# Reshaping a nanobody against a Sphingobacterium DNA alkylation repair protein

The starting design was a nanobody set against a largely helical surface of a DNA alkylation repair protein from an unclassified Sphingobacterium. Every structure and every shift in binding described here was computed, and none was measured.

Target sequence, possibly a single domain of the protein: MPAEKITSKVRIREILEQAKFCWKHQGQNALLMAIHEGLLKKKVSFPLLEFAAREMALWIPENEQLAFTDTLVATKEMGSYVIAGIILQLRLPLHLEQSIQGACTYIVTGDQWYICDIIGERVLGHALVTFPEKTIPLLKQLAKYSDKWIVRAIGVATHYAVKKGLSPKFVEIVFKLLLSLSNATDFHVKKGIG

Starting nanobody: EVQLLESGGGLVQPGGSLRLSCAASGRILSSGRFAWFRQAPGKERELVSEIFRSGVTHYADSVKGRFTISRDNSKNTLYLQMNSLKPEDTAVYYCNAKVFEDLRIYSYWGQGTLVTVSS

Computed backbone of the complex, before any changes:
């Protein structure tokens, strides 16, 4: 049987209201099951998954959000990384380094190109365009002992930030960083940089 | 420098139990994501179970309900309790740590411990 497709925010809100009810009355395992069955196992576009993530961030307490992203990632569903990425993105203004740490952990432990690109864009790319002065030193530090996925993620983040209007002076700085990484021979690294 | 040392493997009959241990030489268990992998002869290494920094756990479908991952930060040791063992669980089991420190992710592997399940 092909997976059910969800195409509207109205339907997403209905699913999330049920998930919130499950969470309040039956705890975190019931929340995870509701999200897994209602969203993660269904055909849902990335924009609608991002909408769902922003909605959930309104009622999941800040101090429970990182455990929640761990439960999502533990399902190994592609959509879970979209949701986790947005939750980490929403945390960037107050928890920049912590969010980048979480993103890098998910990228490396996930060990898949799509996880790297989904998380890299939404967390590292968003951080770079939004907080370039604070983010660039962190990216330089991350690059010192390059993991193939982390180097790819830096490239993905740069591409995203440039498309979203990163100012020319920061583009120049990040481009120099990418050039210093261009000697990497890993196929996935070259794809991220390219 | 962190080293991981697995122990507790051996020969066991189907239906039996084993408890694997992974002793870490550094104080890393509360700061990283830890996992057990296994590799059967002629097969690729596969994830068996993992435990995230938050304590959230994950299990491969083939072992869910039979295996339990846990950690003891006071002993700096990761465990895998394996119950209701089957011949298809025969493999070398590896401990893996991915630790985020100084804005870098370090990956540490143990040398492996052999588990043989046969009648």
């Amino acid at each position: 049987m092909p997976a059910e497709k969800i195409t509207s925010k109205v339907r997403i809100r209905e699913i999330l209201e049920q998930a919130k009810f499950c969470w309040k009355h039956q705890g975190q395992n019931a929340l995870l099951m509701a999200i897994h069955e209602g969203l993660l196992k269904k055909k849902v576009s990335f924009p609608l998954l991002e909408f769902a993530a922003r909605e959930m961030a309104l009622w999941i307490p800040e101090n429970e959000q990182l455990a929640f992203t761990d439960t999502l990632v533990a399902t190994k569903e592609m959509g879970s990384y979209v949701i986790a990425g947005i939750i980490l993105q929403l945390r960037l203004p107050l928890h920049l380094e912590q969010s980048i740490q979480g993103a890098c952990t998910y990228i490396v432990t996930g060990d898949q190109w799509y996880i790297c690109d989904i998380i890299g864009e939404r967390v590292l790319g968003h951080a770079l365009v939004t907080f370039p002065e604070k983010t660039i030193p962190l990216l330089k530090q991350l690059a010192k002992y390059s993991d193939k996925w982390i180097v790819r993620a830096i490239g993905v983040a740069t591409h995203y930030a440039v498309k979203k209007g990163l100012s020319p002076k920061f583009v120049e700085i990040v481009f120099k960083l990418l050039l210093s990484l261009s000697n990497a021979t890993d196929f996935h690294v070259k794809k991220g940089i390219g | 420098e962190v080293q991981l040392l697995e122990s507790g493997g051996g020969l066991v009959q189907p239906g039996g139990s084993l408890r694997l241990s992974c002793a870490a030489s550094g104080r890393i268990l509360s700061s990283g994501r830890f996992a057990w992998f296994r590799q059967a002869p002629g097969k690729e290494r596969e994830l068996v179970s993992e435990i995230f920094r938050s304590g959230v756990t994950h299990y491969a479908d083939s072992v869910k309900g039979r295996f339990t991952i846990s950690r003891d930060n006071s002993k700096n040791t990761l465990y895998l309790q394996m119950n209701s063992l089957k011949p298809e669980d025969t493999a070398v089991y590896y401990c893996n740590a991915k630790v985020f420190e100084d804005l870098r992710i370090y990956s540490y592997w143990g040398q492996g411990t052999l588990v043989t399940v046969s009648s």

Residues are numbered sequentially along each chain, not by an antibody scheme.

The nanobody used all three binding loops. In CDR2, F52, S54, V56 and H58 lay along the target from A67 to K76, and E50 formed a salt bridge with that lysine. In CDR3, F100 and L103 settled against target helices carrying Q101, C104, L138 and L142, while K98 and I105 met target V108. From CDR1, R33 reached target T109.

Each variant was built on the template, meaning the best design up to that point.

## R to W at position 104

This change was predicted to weaken binding severely, and it was dropped. The binder's R104 had rested against Y145 in a target loop, but with tryptophan the nanobody could not be placed reliably. A rigid double ring may not fit where a flexible arginine did.

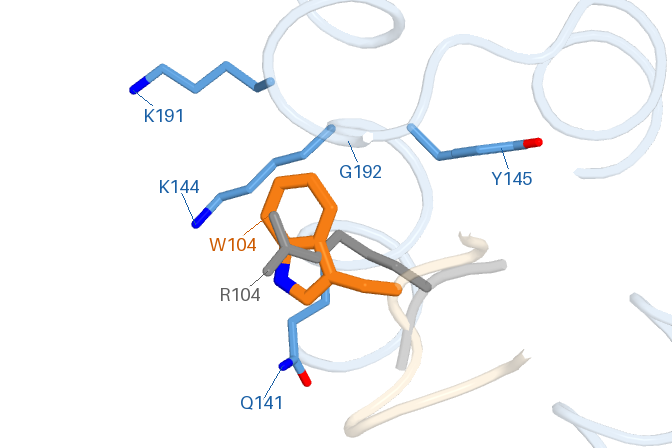
R to W at position 104 near target Q141, K144 and Y145, with the old side chain gray, the new one orange and target residues blue. Dashes in these pictures mark polar contacts in a single prediction; a bond that most other predictions lack is treated as absent in the text.

## R to E at position 104

Computed binding went down, so arginine stayed. Glutamate still lay against target Y145, and the backbone of the binder's I105 gained a hydrogen bond to that tyrosine. Since the contact survived, the reversed charge is a plausible cause: an aromatic face generally suits a cation better than an anion.

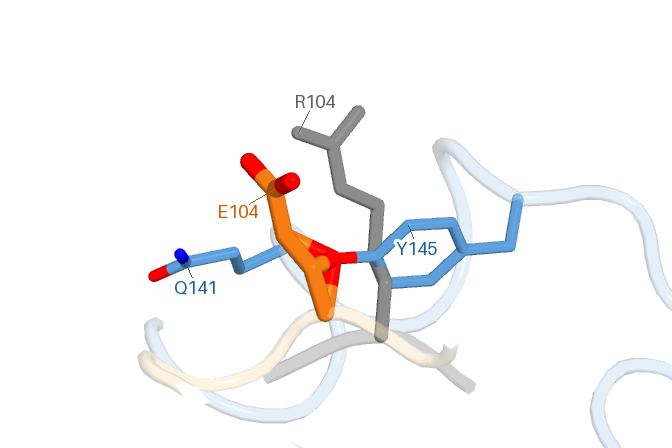
R to E at position 104, with target Q141 and Y145.

## R to K at position 33, F to R at 52, R to N at 53 and H to Q at 58

The variant was predicted to bind far worse and was discarded. In the template, R33 had touched target T109, the rings of F52 and H58 had covered target D70, V73, A74 and K76, and R53 had only grazed the surface. No dependable arrangement emerged afterward. Losing both rings may have hurt, but the four changes cannot be separated.

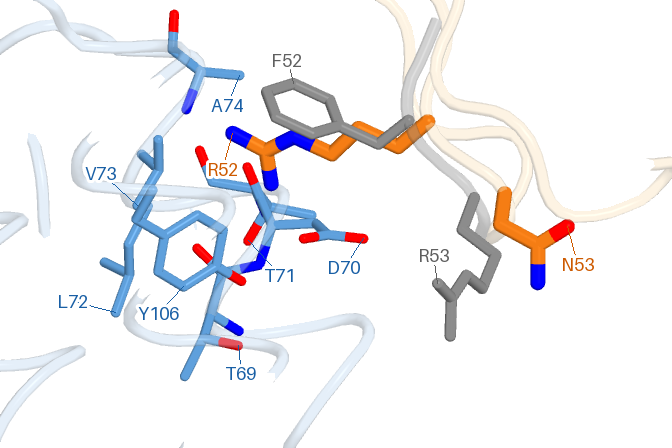
F to R at position 52 and R to N at 53, overlaid on the template's pose near target D70, V73 and A74.

## F to Y at position 52

Adding a hydroxyl was predicted to be damaging, and phenylalanine was kept. Tyrosine preserved the packing on target D70, V73 and A74, reached target Y106 and hydrogen-bonded to target K76. The binder's F100 also gained a backbone hydrogen bond to target Q101. These richer contacts do not explain the decline.

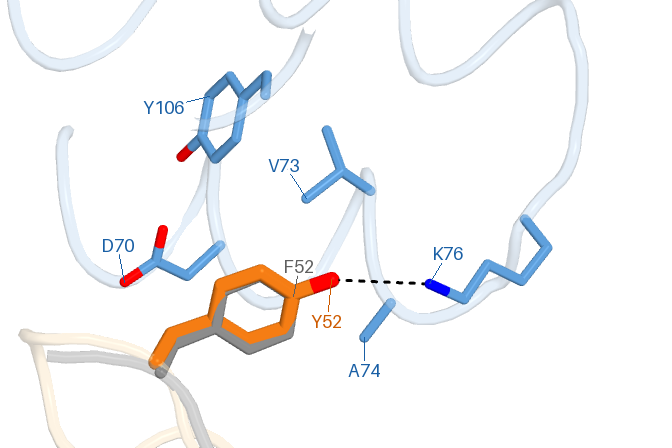
F to Y at position 52, with target D70, V73, A74, K76 and Y106.

## L to Y at position 103

Tyrosine was predicted to be tolerated, with no clear gain, so leucine remained. Both side chains packed against target E97, L138 and Q141. Tyrosine added a hydrogen bond to E97 and a main-chain one with target L142. The site appeared to have room for a ring, and the new bonds may only have replaced bonds to water.

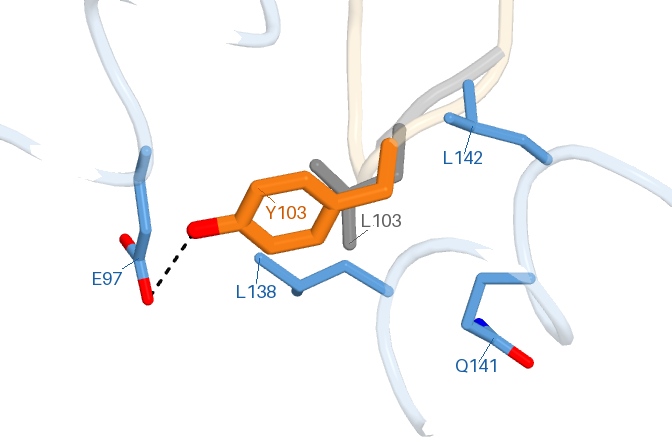
L to Y at position 103, with target E97, L138, Q141 and L142.

## L to D at position 103

Computed binding fell sharply, and the template stood. Leucine had covered target L138 next to E97, whereas aspartate left the binding mode uncertain. A short, negative side chain probably suits neither that nonpolar surface nor its acidic neighbor.

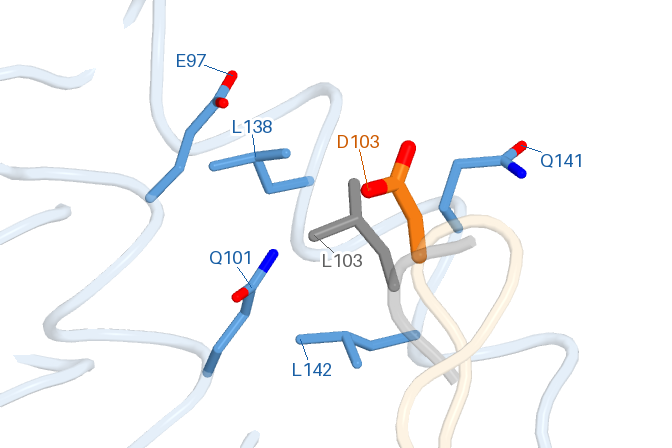
L to D at position 103, with target E97, Q101, L138, Q141 and L142.

## H to Y at position 58

This variant was predicted to bind better and became the template. In CDR2, histidine had packed against target A74 and K76 and hydrogen-bonded to the A74 backbone. Tyrosine kept the packing without the bond, while the binder's F100 lost contact with target C104 and L142. The larger ring may cover the alanine and the lysine's hydrocarbon stem better, though the contacts alone do not account for the gain.

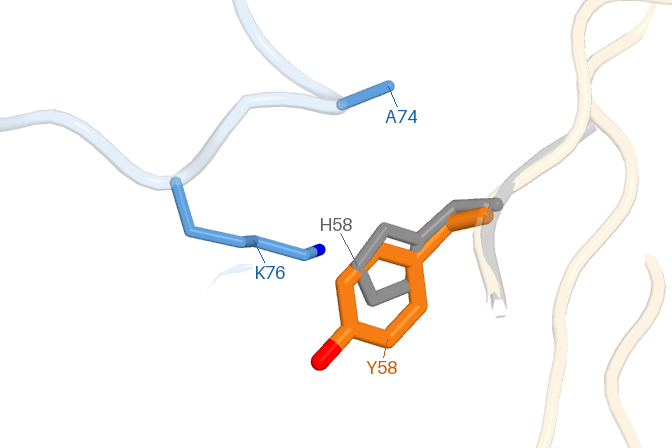
H to Y at position 58, with target A74 and K76.

## R to D at position 53

The change was predicted to be highly damaging and was not kept. The binder's R53 had merely brushed target D70, and aspartate made no lasting contact. Elsewhere, F52 lost target A74 and F100 regained target C104. Charge acts beyond touching distance, so replacing a positive group near D70 with a negative one may have turned attraction into repulsion.

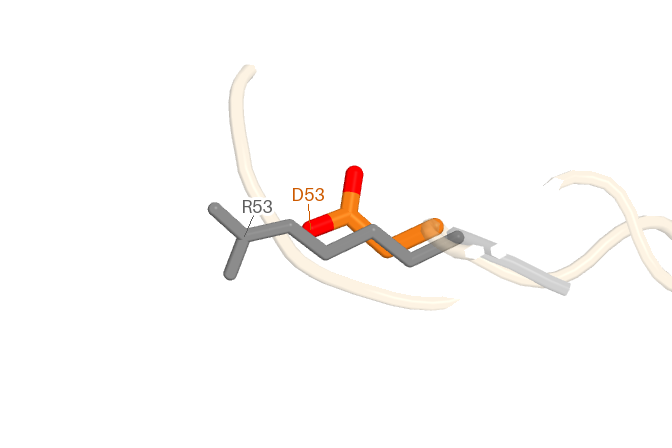
R to D at position 53, with no target residue near enough to draw.

## K to E at position 98 and L to M at 103

Together these CDR3 changes were predicted to strengthen binding, and both entered the template. Glutamate lay on target V108 and T109, as lysine had. Methionine kept leucine's contacts with target L138, Q141 and L142, exchanged Q101 for E97 and added a main-chain hydrogen bond with L142. The binder's F100 also returned to target C104. Flexible methionine may fit this site well, but neither change was tested alone.

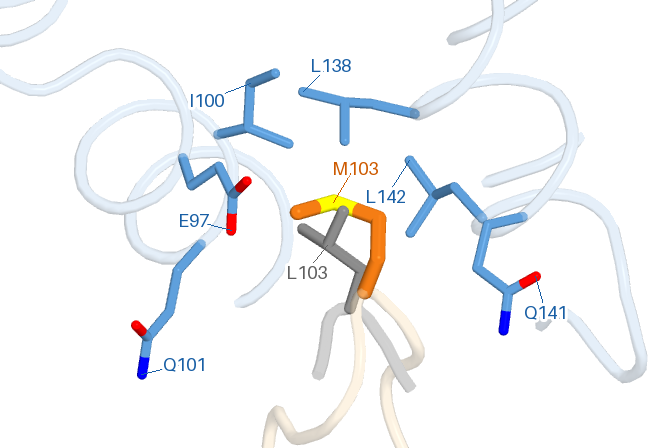
L to M at position 103, with target E97, L138, Q141 and L142.

## R to H at position 53, E to R at 98, F to L at 100 and R to H at 104

Computed binding dropped steeply, and the set was rejected. The template's E98 had met target V108 and T109, its F100 target Q101, C104 and L142, and its R104 target Y145, with R53 at the fringe. The variant gave no trustworthy complex. Earlier single changes at 53 and 104 make the lost arginines reasonable suspects.

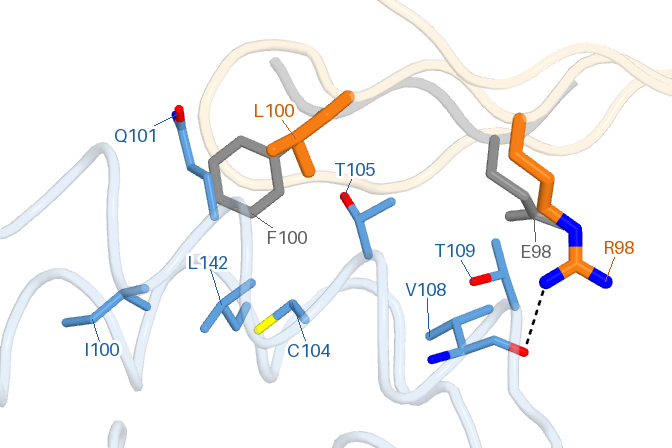
F to L at position 100 and E to R at 98, with target Q101, C104, V108, T109 and L142.

## M to F at position 103 and I to L at 105

Predicted binding stayed about level, leaving the template unchanged. Phenylalanine added target I100 and Q101 to methionine's contacts but lost the main-chain bond with L142. Position 105 kept target V108 and traded I150 for C104, while the binder's R104 moved from target Y145 to K144. Gains and losses may have offset each other.

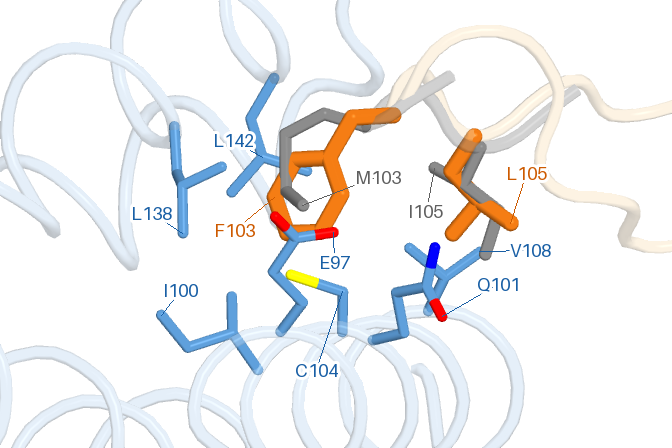
M to F at position 103 and I to L at 105, with target E97, I100, C104, V108 and L142.

## F to R at position 52, R to W at 53, E to W at 98 and F to Y at 100

This combination was predicted to bind much worse and was set aside. The template's F52 and F100 had covered partly nonpolar patches around target V73 and L142, respectively, and the variant could not be docked with confidence. A charge at 52 or extra bulk at the other sites could each be responsible.

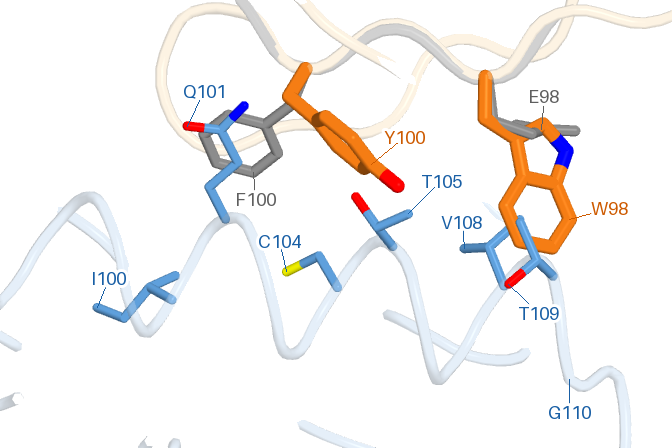
F to Y at position 100 and E to W at 98, overlaid on the template's pose near target Q101, C104, V108 and T109.

## S to T at position 54

Threonine was predicted to weaken binding, so serine stayed. Both touched target A67 and hydrogen-bonded to target D70, and threonine added packing on L66 and D70 of the same helix. Nothing in those contacts explains the loss.

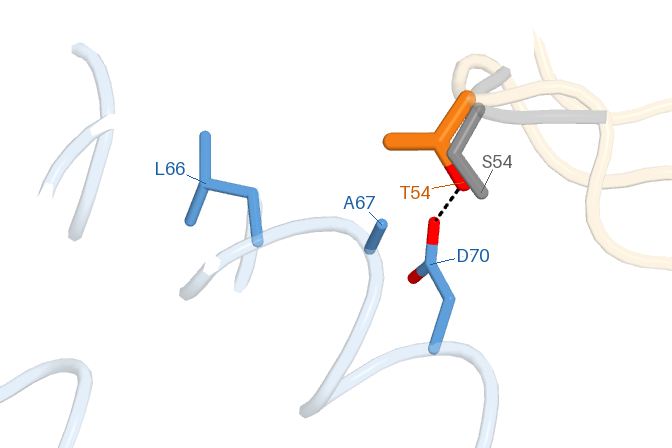
S to T at position 54, with target L66, A67 and D70.

## V to L at position 99

Computed binding hardly moved, and valine was retained. Neither side chain at this CDR3 position held a contact with the target, which probably explains the indifference. The binder's E98 slipped off target V108, and its I105 off target I150, at no evident cost.

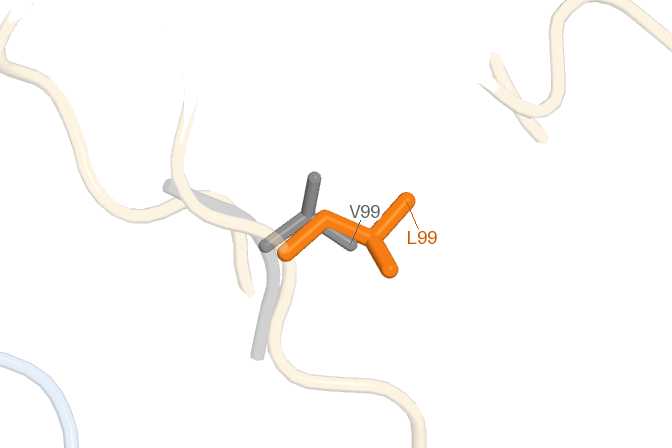
V to L at position 99, with no target residue near enough to draw.

## R to A at position 33 and R to S at 53

Removing both arginines was predicted to be very damaging, and the template kept them. Where R33 had packed against target T109, alanine only skimmed T105 and T109. Serine lost the faint contacts of R53, and the binder's F52 lost target A74, although its I105 gained target C104. Lost reach, lost positive charge or both may be to blame.

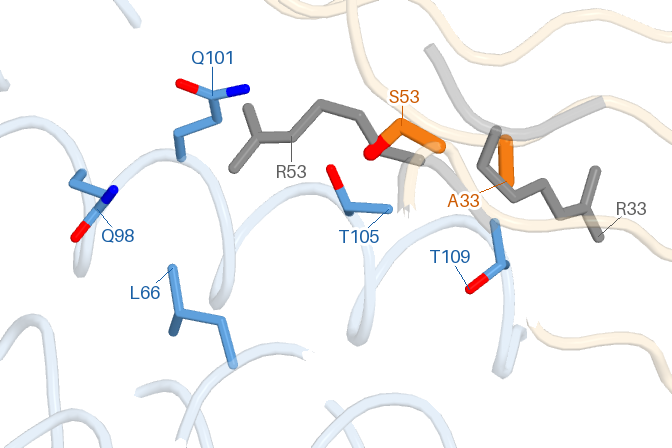
R to A at position 33 and R to S at 53, with target L66, Q98, Q101, T105 and T109.

## F to L at position 52, R to P at 53, E to Q at 98 and F to A at 100

The variant was predicted to bind far worse and went no further. It removed the rings that had lain on target V73 and L142, and no reliable placement was found. Smaller side chains may have left gaps, and proline may have distorted CDR2, but no single cause was isolated.

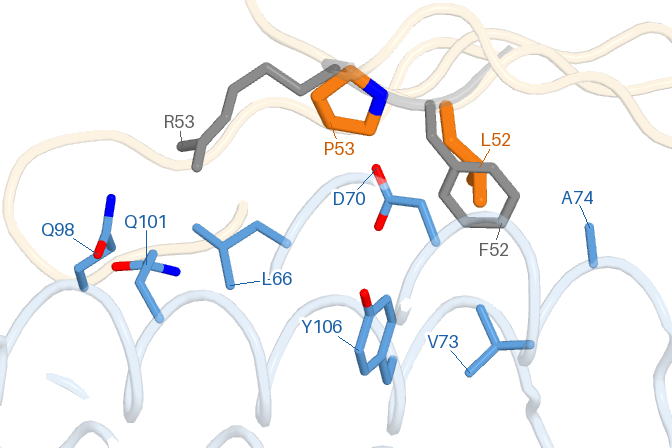
F to L at position 52 and R to P at 53, with target D70, V73, A74 and Y106.

## S to T at position 54, V to I at 56, E to L at 98 and I to L at 105

Computed binding went up, and all four changes passed into the template. In CDR2, T54 kept the hydrogen bond to target D70 and added packing on L66 and D70, while I56 reached target A67 as well as D70 and T71. In CDR3, L98 held target V108 and traded T109 for T105, and L105 kept target I150 but left V108. The binder's R33 gained target T105, its M103 gained target I100, and its D102 backbone bond moved from target Q141 to Q101.

Broader nonpolar packing may explain the gain. Threonine at 54 had been unfavorable alone, so its companions either outweighed its cost or altered its fit.

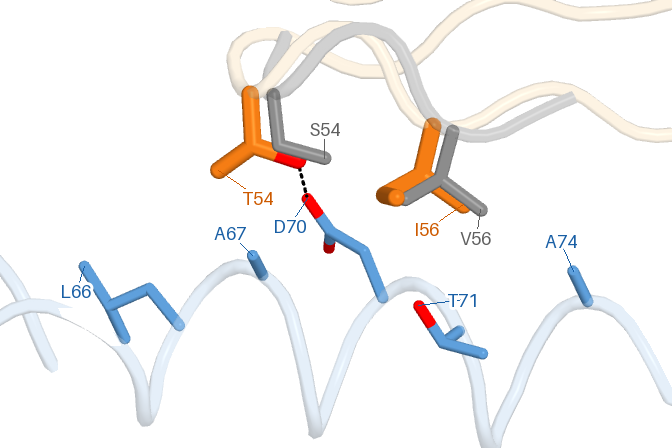
V to I at position 56 and S to T at 54, with target L66, A67, D70 and T71.

## R to N at position 33, E to T at 50, T to L at 54 and M to L at 103

These changes were predicted to weaken binding greatly and were not adopted. They removed the side chains that had met target T105 and T109, paired with K76 and hydrogen-bonded to D70, and no convincing complex remained. Leucine had served at 103 before, which points tentatively to the other three changes.

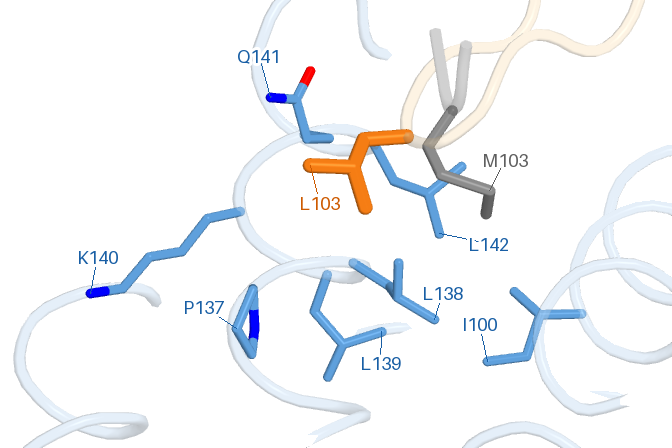
M to L at position 103, overlaid on the template's pose near target I100, L138, Q141 and L142.

## The resulting design

The best design carried S to T at position 54, V to I at 56, H to Y at 58, K to L at 98, L to M at 103 and I to L at 105. It was predicted to bind far better than the start, with a confidently modelled interface.

Final nanobody: EVQLLESGGGLVQPGGSLRLSCAASGRILSSGRFAWFRQAPGKERELVSEIFRTGITYYADSVKGRFTISRDNSKNTLYLQMNSLKPEDTAVYYCNALVFEDMRLYSYWGQGTLVTVSS

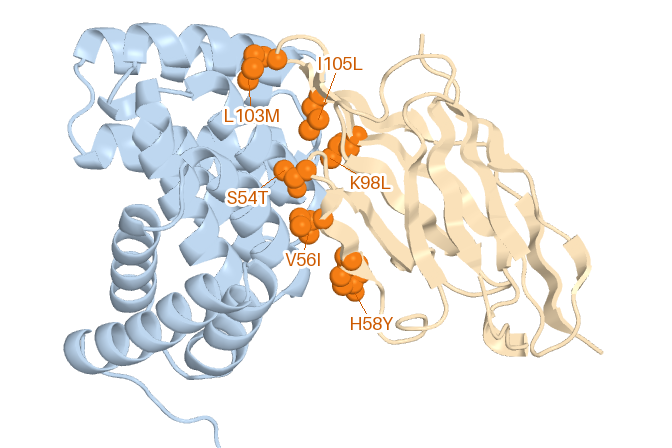
The final complex, with the target pale blue, the binder pale orange and side chains that differ from the start as orange spheres.

## What this target wants from a binder

Along the target's L66 to K76 stretch, the predictions favored nonpolar packing around a few polar anchors. On the binder, that meant phenylalanine over tyrosine at 52 and tyrosine over histidine at 58. Every template also kept E50 paired with target K76 and a small hydroxyl side chain at 54 bonded to target D70. The binder's T54, I56, L98 and L105 were favored as a set and are best carried over together.

In CDR3, the predictions favored a sizeable uncharged residue at 103 against target L138 and L142, where leucine, methionine and aromatic rings all fitted. The binder's F100 sat alongside in every template, though it was never changed alone. Position 98 accommodated lysine, glutamate or leucine against target V108, suggesting that no particular charge is required there.

The predictions argued against an acid at binder positions 53, 103 or 104, and against tryptophan at 104. They also favored keeping the arginines at 33, 53 and 104, with single changes supporting the latter two. Every variant that replaced R53 was predicted to bind far worse, even though that arginine scarcely touched the target.